# Fitting a helical minibinder to an anti-sigma factor antagonist

How do you cover a greasy patch of protein when arginines and lysines stand all around it? Burying nonpolar surface is favorable, but stripping water from a charge is costly unless a partner takes its place. That was the problem posed by a mostly helical site on an anti-sigma factor antagonist from Actinomadura.

The target sequence: MRAARHGDWTVLQVAGDLDLATVQTLEQELVRAAATGTQVALELSRLAFMDSSGLNVVIRWWKRLHAGGGQLMLVNPSKRVTLLLTTTGLDRFIPVRSTLPVIPTDASTEGGGASSDMSGTGGSVLREDGEREVR

The starting design, a 70-residue minibinder: GDRSKYEYLLKKFLETDDREEAIKAAEELAEFIKELLKSSGGGDDDTRERREILKAVADAFQGYIEDWKN

Folding the sequences together gives this model.
Amino acid sequence: MRAARHGDWTVLQVAGDLDLATVQTLEQELVRAAATGTQVALELSRLAFMDSSGLNVVIRWWKRLHAGGGQLMLVNPSKRVTLLLTTTGLDRFIPVRSTLPVIPTDASTEGGGASSDMSGTGGSVLREDGEREVR
Amino acid sequence: GDRSKYEYLLKKFLETDDREEAIKAAEELAEFIKELLKSSGGGDDDTRERREILKAVADAFQGYIEDWKN
Repeated sequence: MRAARHGDWTVLQVAGDLDLATVQTLEQELVRAAATGTQVALELSRLAFMDSSGLNVVIRWWKRLHAGGGQLMLVNPSKRVTLLLTTTGLDRFIPVRSTLPVIPTDASTEGGGASSDMSGTGGSVLREDGEREVR
Repeated sequence: GDRSKYEYLLKKFLETDDREEAIKAAEELAEFIKELLKSSGGGDDDTRERREILKAVADAFQGYIEDWKN
């Protein structure tokens, strides 16, 4: 399991199975993540199976983070994990996403080629691009 | 209706800081899921997987109850 920062989120990548033999590792990482921030995302694309022990940890930590003014979010849950969430109705309370939240400020400059209003580019065949291809 | 009561209990369970309230809500939620298991009886593979999921969910709430009682 790996932890990483993504904007204001601490992302825990969970893989394999989440059951009685493995949930302590997740809980230790949740304790660490909660110490560094109040917004935690569990990235579940590599998690194949979750039993009652795993679900219990998710529920407890949602409650803990929510009570502290934070959030627990799930990203890319498997079909089986999704069934666990929909069967409990937890999907109505715990955000479930297919991607991590977008960091808004970085995307504002993306606007494509037409967005360069300094367009005095007069066919810069000076070819900074062409000449720079130094393979 | 029953679903509105379940959703209210789930919200209460998730949002309450009172341990006794959380335990009581978890007990009612677990019982609700166990009733779903009885009414969803069937023998094919899809129904079996669904029942295994429901059992895991009920056990999760039961585990929450057990953790706080001890």

Every structure and binding effect described here came from computation, not experiment. Each mutant was made from the best design so far, the current lead, and compared with it.

## Helices 1 and 3, and the scaffold behind them

The Asp59→Asn mutant was set against the starting design, and its predicted binding was indistinguishable. On the binder's helix 3, either side chain only grazed the target's Ser52, so removing the charge apparently had little to disturb. Asp59 stayed.

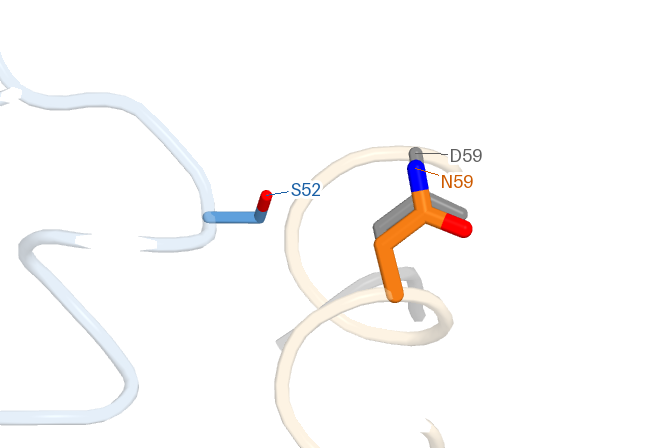
Asp59→Asn near the target's Ser52, with the old side chain in gray, the new one in orange and target residues in blue. Dashes in these pictures mark polar contacts in a single prediction; some don't hold up in repeat predictions, and the text doesn't count them.

Introduced into the current lead, Tyr6→Trp produced no net change in computed binding and was not kept. Both rings, projecting from helix 1, lay against the target's Thr88 and hydrogen-bonded to its backbone. The larger indole seemed simply to repeat the phenol's job.

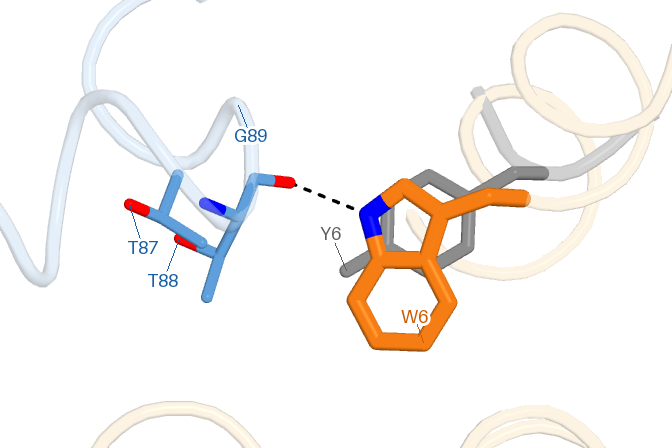
Tyr6→Trp beside the target's Thr87, Thr88 and Gly89.

The complex bearing Leu14→Phe/Ala60→Asp was predicted to be looser than with the current lead. Leu14, on helix 1, had nestled against the target's Trp62, Leu90 and Phe93. Ala60, on helix 3, had touched the target's Ser52, Leu55 and Asn56, with a backbone hydrogen bond to the last. The mutant could not be placed reliably, so crowding by the ring and burial of the acid both remained possible causes.

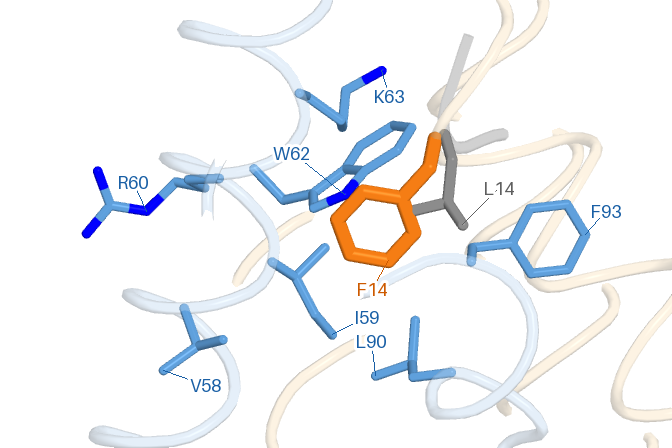
Leu14→Phe, with the mutant laid onto the earlier design's pose, near the target's Trp62, Leu90 and Phe93.

With Ile33→Glu, the complex was expected to form less readily. Neither residue at this helix 2 position kept steady contact with the target, so the interface offered no explanation. A charge in place of a hydrophobic side chain may have unsettled the binder's own fold.

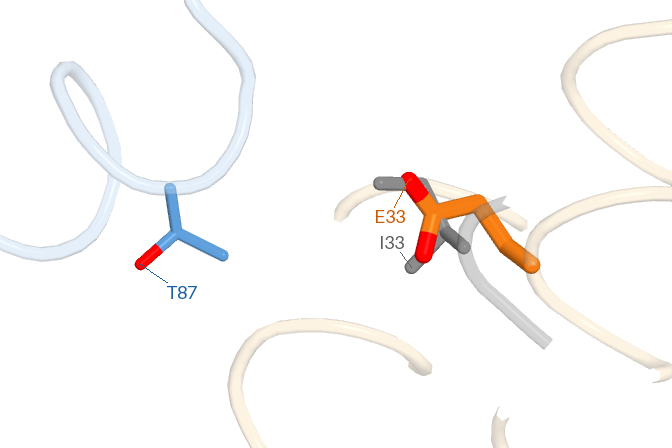
Ile33→Glu, shown with the target's Thr87.

## Around the target's Ile59 and Lys63

According to the prediction, Phe13→Tyr made the binder worse at holding the target. The helix 1 phenylalanine had rested on the target's Ile59 and Lys63, its backbone hydrogen-bonded to that lysine. No trustworthy pose emerged for the mutant, but the added hydroxyl may have been costly to bury against nonpolar atoms.

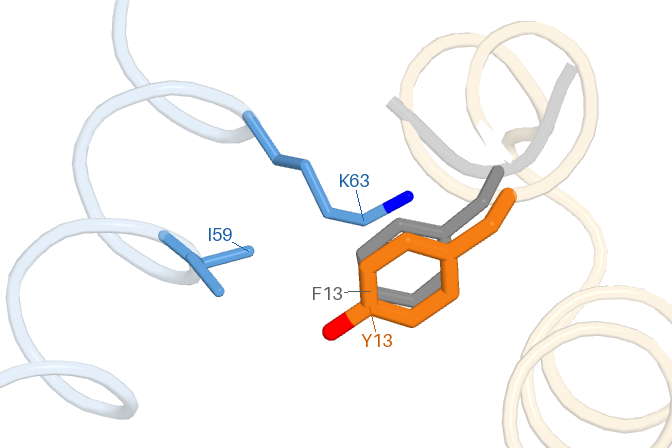
Phe13→Tyr beside the target's Ile59 and Lys63.

Following Tyr64→Ile, the binder was predicted to bind about as tightly as the current lead. On helix 3, tyrosine had leaned on the target's Arg60 and Lys63, whereas isoleucine met Asn56, Ile59 and Arg60. The binder's Trp68 picked up the target's Lys63, while its Leu14 lost the target's Leu90. These exchanges appeared to cancel, and the lead was unchanged.

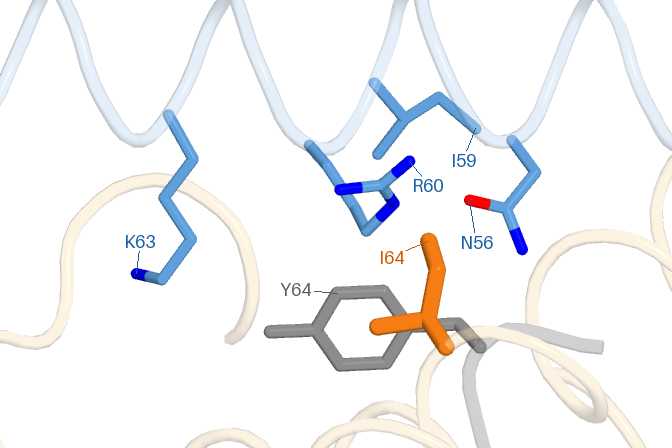
Tyr64→Ile among the target's Asn56, Ile59, Arg60 and Lys63.

Set against the current lead, the Tyr64→Ala mutant showed inferior modelled binding. Alanine gave up the ring's packing and only brushed the target's Asn56. The binder's Arg3 gained a hydrogen bond to the backbone of the target's Thr86, and its Trp68 again reached the target's Lys63, but neither seemed to compensate. Position 64 probably needed more bulk than a methyl group.

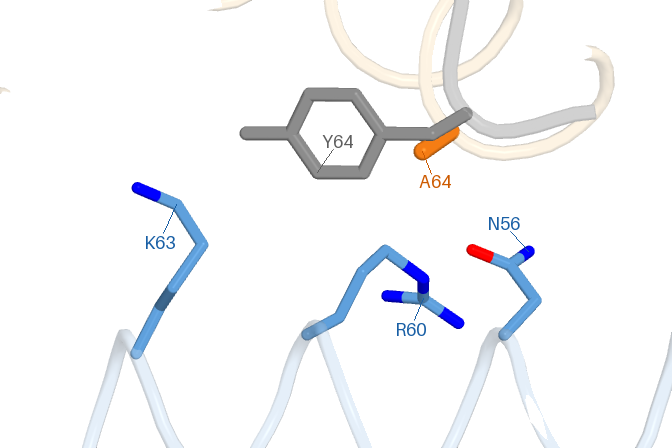
Tyr64→Ala near the target's Asn56, Arg60 and Lys63.

Glu15→Lys/Ala22→Gln produced a large loss in predicted binding. Glu15, on helix 1, had only skimmed the target's His66, and Ala22, on helix 2, its Lys63. Such light contacts did not explain the drop, and the mutant had no dependable pose. Charge reversal near a positive surface or crowding by glutamine could have contributed.

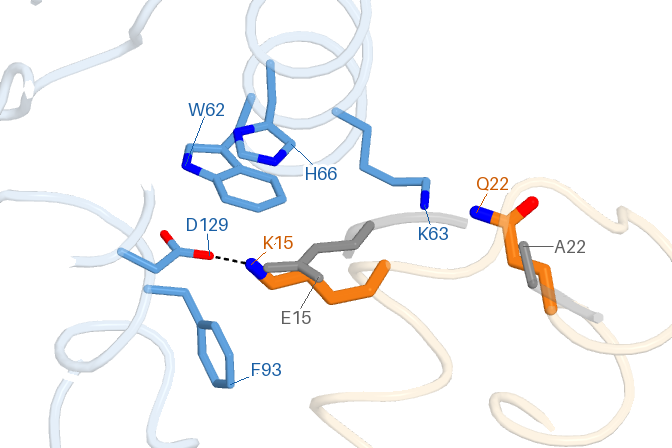
Glu15→Lys/Ala22→Gln, shown with the target's Trp62, Lys63, His66 and Phe93.

## The target's Phe93 and Ser52 neighborhoods

The complex bearing Glu7→Arg was, by prediction, no different in strength from the lead's. The helix 1 glutamate had formed a salt bridge with the target's Arg92, and arginine instead lay against that residue despite their like charges. The bridge may have been worth little, or the new packing may have offset its loss. Glu7 stayed.

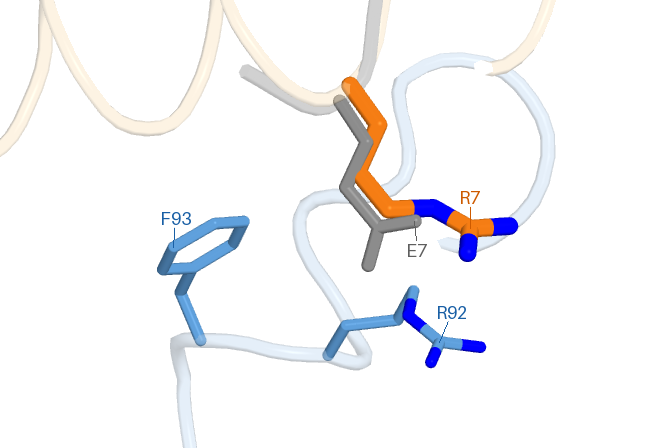
Glu7→Arg beside the target's Arg92 and Phe93.

With Lys11→Pro/Ala56→Ile, the complex was expected to form more readily, and this mutant became the current lead. On helix 3, Ala56 had scarcely reached the target's Ser52 and Leu84, while isoleucine packed against both and against Asp51. On helix 1, proline kept lysine's contact with the target's Phe93, although prolines often strain helices. Better filling at position 56 was a plausible reason, but neither mutation was tested alone.

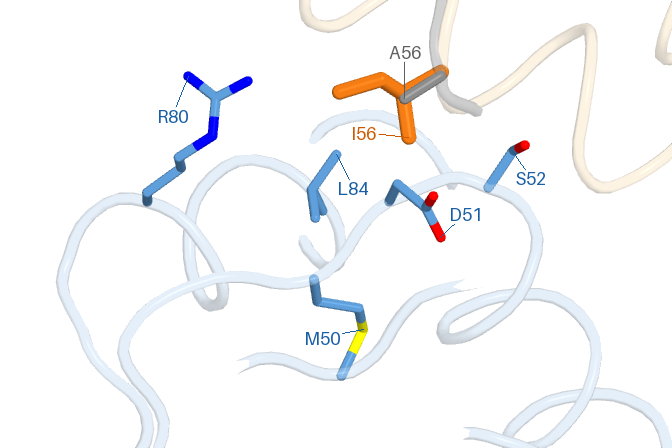
Ala56→Ile among the target's Asp51, Ser52 and Leu84.

According to the prediction, Arg3→Ser/Leu14→Glu weakened the binder's hold. Serine gave up the faint touch that Arg3, early in helix 1, had made with the target's Thr86 and Thr87. Glu14 retained the target's Trp62 and Phe93 and a backbone hydrogen bond to Lys63, but traded Leu90 for a hydrogen bond to His66. The binder's Leu10, Phe13 and Phe61 also gained packing. The price of putting a carboxylate among aromatic rings may have outweighed those gains, though serine's share was unknown.

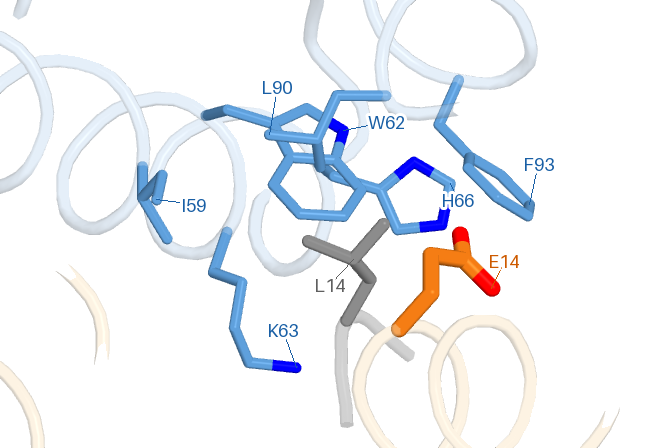
Leu14→Glu near the target's Trp62, His66, Leu90 and Phe93.

Following Leu14→Ile/Ala60→Lys, the binder was predicted to bind far less tightly. There was no reliable pose to inspect. Isoleucine branches closer to the backbone and may have fitted poorly against the target's Trp62, Leu90 and Phe93, while lysine put a long, charged chain where alanine had sat against the target's Ser52 and Leu55. Either or both could have been responsible.

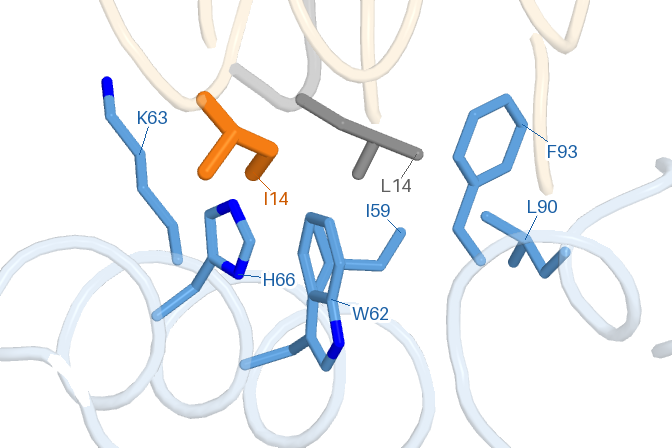
Leu14→Ile near the target's Trp62, Lys63, Leu90 and Phe93.

## Along helix 3

The Val57→Ile mutant was set against the current lead, and its computed binding was superior, so it took over. Valine had contacted the target's Thr87 and Thr88, and isoleucine kept both while extending to Leu84. The extra carbon probably filled a small nonpolar gap, although the Leu84 contact came and went in later models.

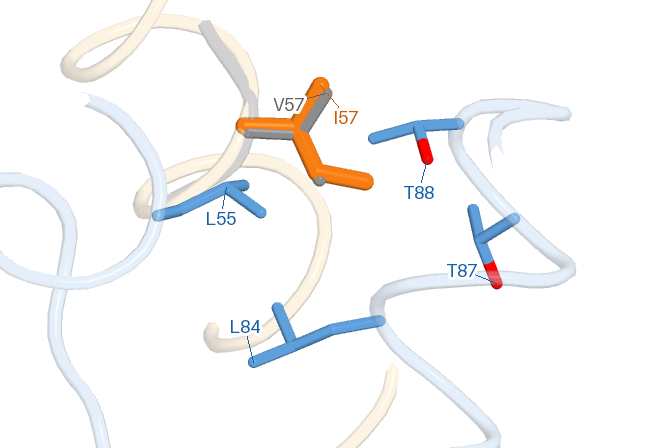
Val57→Ile beside the target's Leu84, Thr87 and Thr88.

Introduced into that lead, Leu54→Ile produced a loss in predicted binding. In these models both isomers only grazed the target's Thr87, leaving the result unexplained by contacts. Isoleucine's weaker preference for helices was one possible cause.

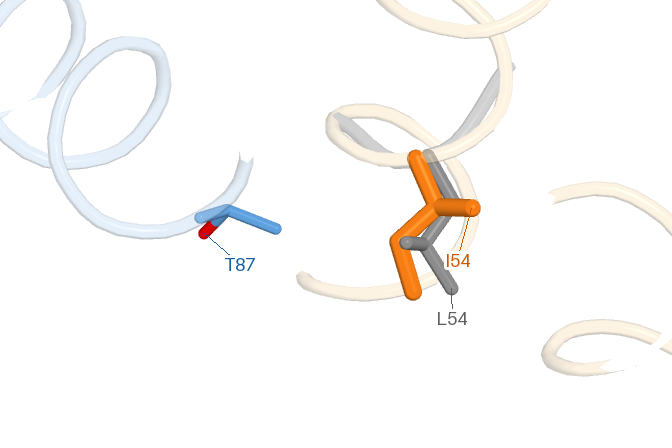
Leu54→Ile near the target's Thr87.

The modelled complex bearing Asp67→Tyr was likely tighter, and the mutation was carried forward. Aspartate had made a salt bridge with the target's Arg60. Tyrosine packed against that arginine instead, and the binder's Phe13 regained packing with the target's Lys63. An aromatic ring can cover an arginine at a lower desolvation cost than a carboxylate pays, which may have favored the swap.

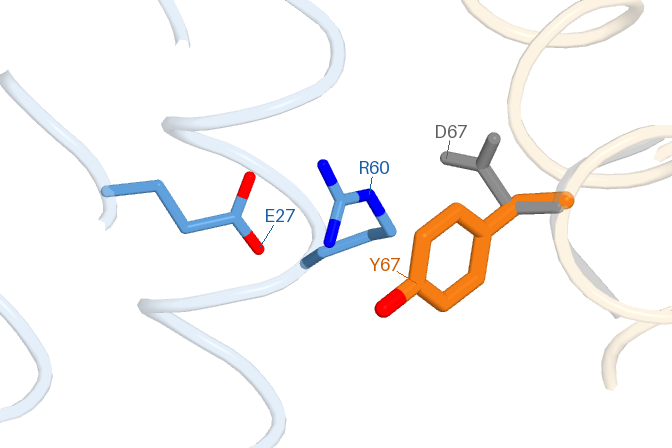
Asp67→Tyr, with the old binder laid onto the new pose, near the target's Glu27 and Arg60.

With Trp68→Tyr, the complex was expected to form about as readily as before. Tryptophan had made only glancing contact with the target's Arg60, and tyrosine settled more fully against it. With the binder's Tyr67 already there, further coverage perhaps added little. Trp68 stayed.

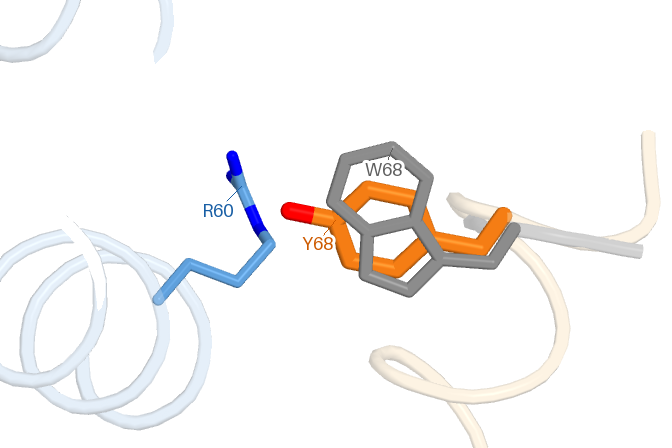
Trp68→Tyr beside the target's Arg60.

According to the prediction, Ile56→Arg left the binder no better or worse at holding the target. Arginine preserved the contacts with the target's Asp51, Ser52 and Leu84, reached Phe49 and hydrogen-bonded to the backbone of Met50. The binder's Ile57 also recovered the target's Leu84. Immobilizing and partly desolvating a flexible, charged chain may have consumed the benefit, and Ile56 was retained.

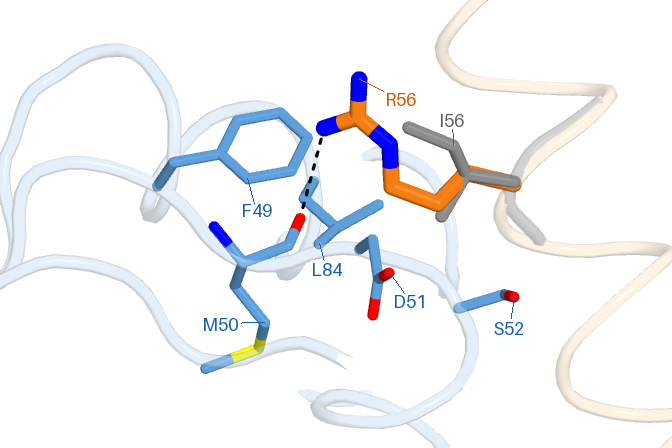
Ile56→Arg, with the old binder laid onto the new pose, among the target's Phe49, Met50, Asp51, Ser52 and Leu84.

Following Ile33→Val/Tyr64→Ile, the binder was predicted to bind more tightly, and it became the current lead. Position 33, on helix 2, still had no steady target contact. Position 64 again exchanged the target's Lys63 for Asn56 and Ile59 while keeping Arg60. The binder's Trp68 took up that lysine, and its Ala60 lost the backbone hydrogen bond to the target's Asn56. Because Tyr64→Ile alone had been neutral in the starting design, the gain could have come from Val33, from the pairing, or from Ile64 suiting the mutations adopted since.

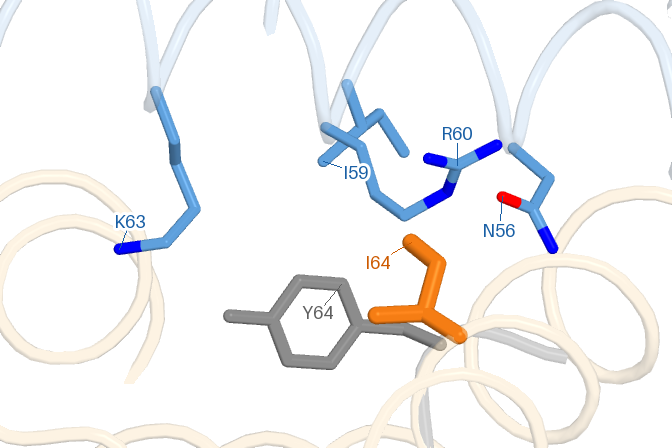
Tyr64→Ile beside the target's Asn56, Ile59, Arg60 and Lys63.

## The whole interface

That last mutant was the best design overall, carrying Lys11→Pro/Ile33→Val/Ala56→Ile/Val57→Ile/Tyr64→Ile/Asp67→Tyr. Its predicted binding was far better than the starting design's, and its interface was modelled with confidence.

The final sequence: GDRSKYEYLLPKFLETDDREEAIKAAEELAEFVKELLKSSGGGDDDTRERREILKIIADAFQGIIEYWKN

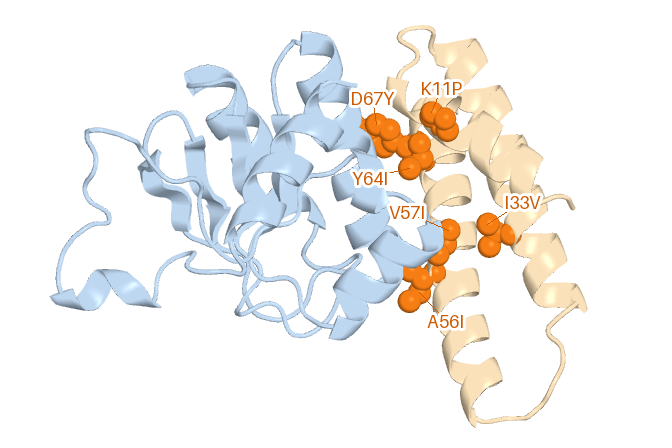
The whole final complex, with the target in pale blue, the binder in pale orange and the side chains that differ from the start as orange spheres.

On helix 1, the predictions favored keeping a largely nonpolar face: Phe13 against the target's Ile59 and Lys63, Leu14 against its Trp62, Leu90 and Phe93, and Leu10 and Pro11 beside its Phe93. The binder's backbone at positions 13, 14 and 16 supplied hydrogen bonds to the target's Lys63. Position 6 accepted either hydrogen-bonding aromatic tried, and position 7 either charge.

On helix 3, they favored branched hydrophobic side chains at 53, 56 and 57, covering the target's Leu84, Thr87 and Thr88, although arginine served equally at 56. The best design kept a small alanine at 60, a substantial side chain at 64 and aromatic rings at 67 and 68 against the target's Arg60 and Lys63. Its Glu52 paired with the target's Arg80, but at the target's Arg60, packing was preferred to a salt bridge.

The predictions argued against a hydroxyl on the binder's Phe13, glutamate at 33, isoleucine at 54 and alanine at 64. Less certainly, because these came only in pairs, they discouraged replacing Leu14, putting a charge at 60, and Glu15→Lys/Ala22→Gln. Overall, they favored well-fitted nonpolar surface over extra polar contacts, even beside the target's charges.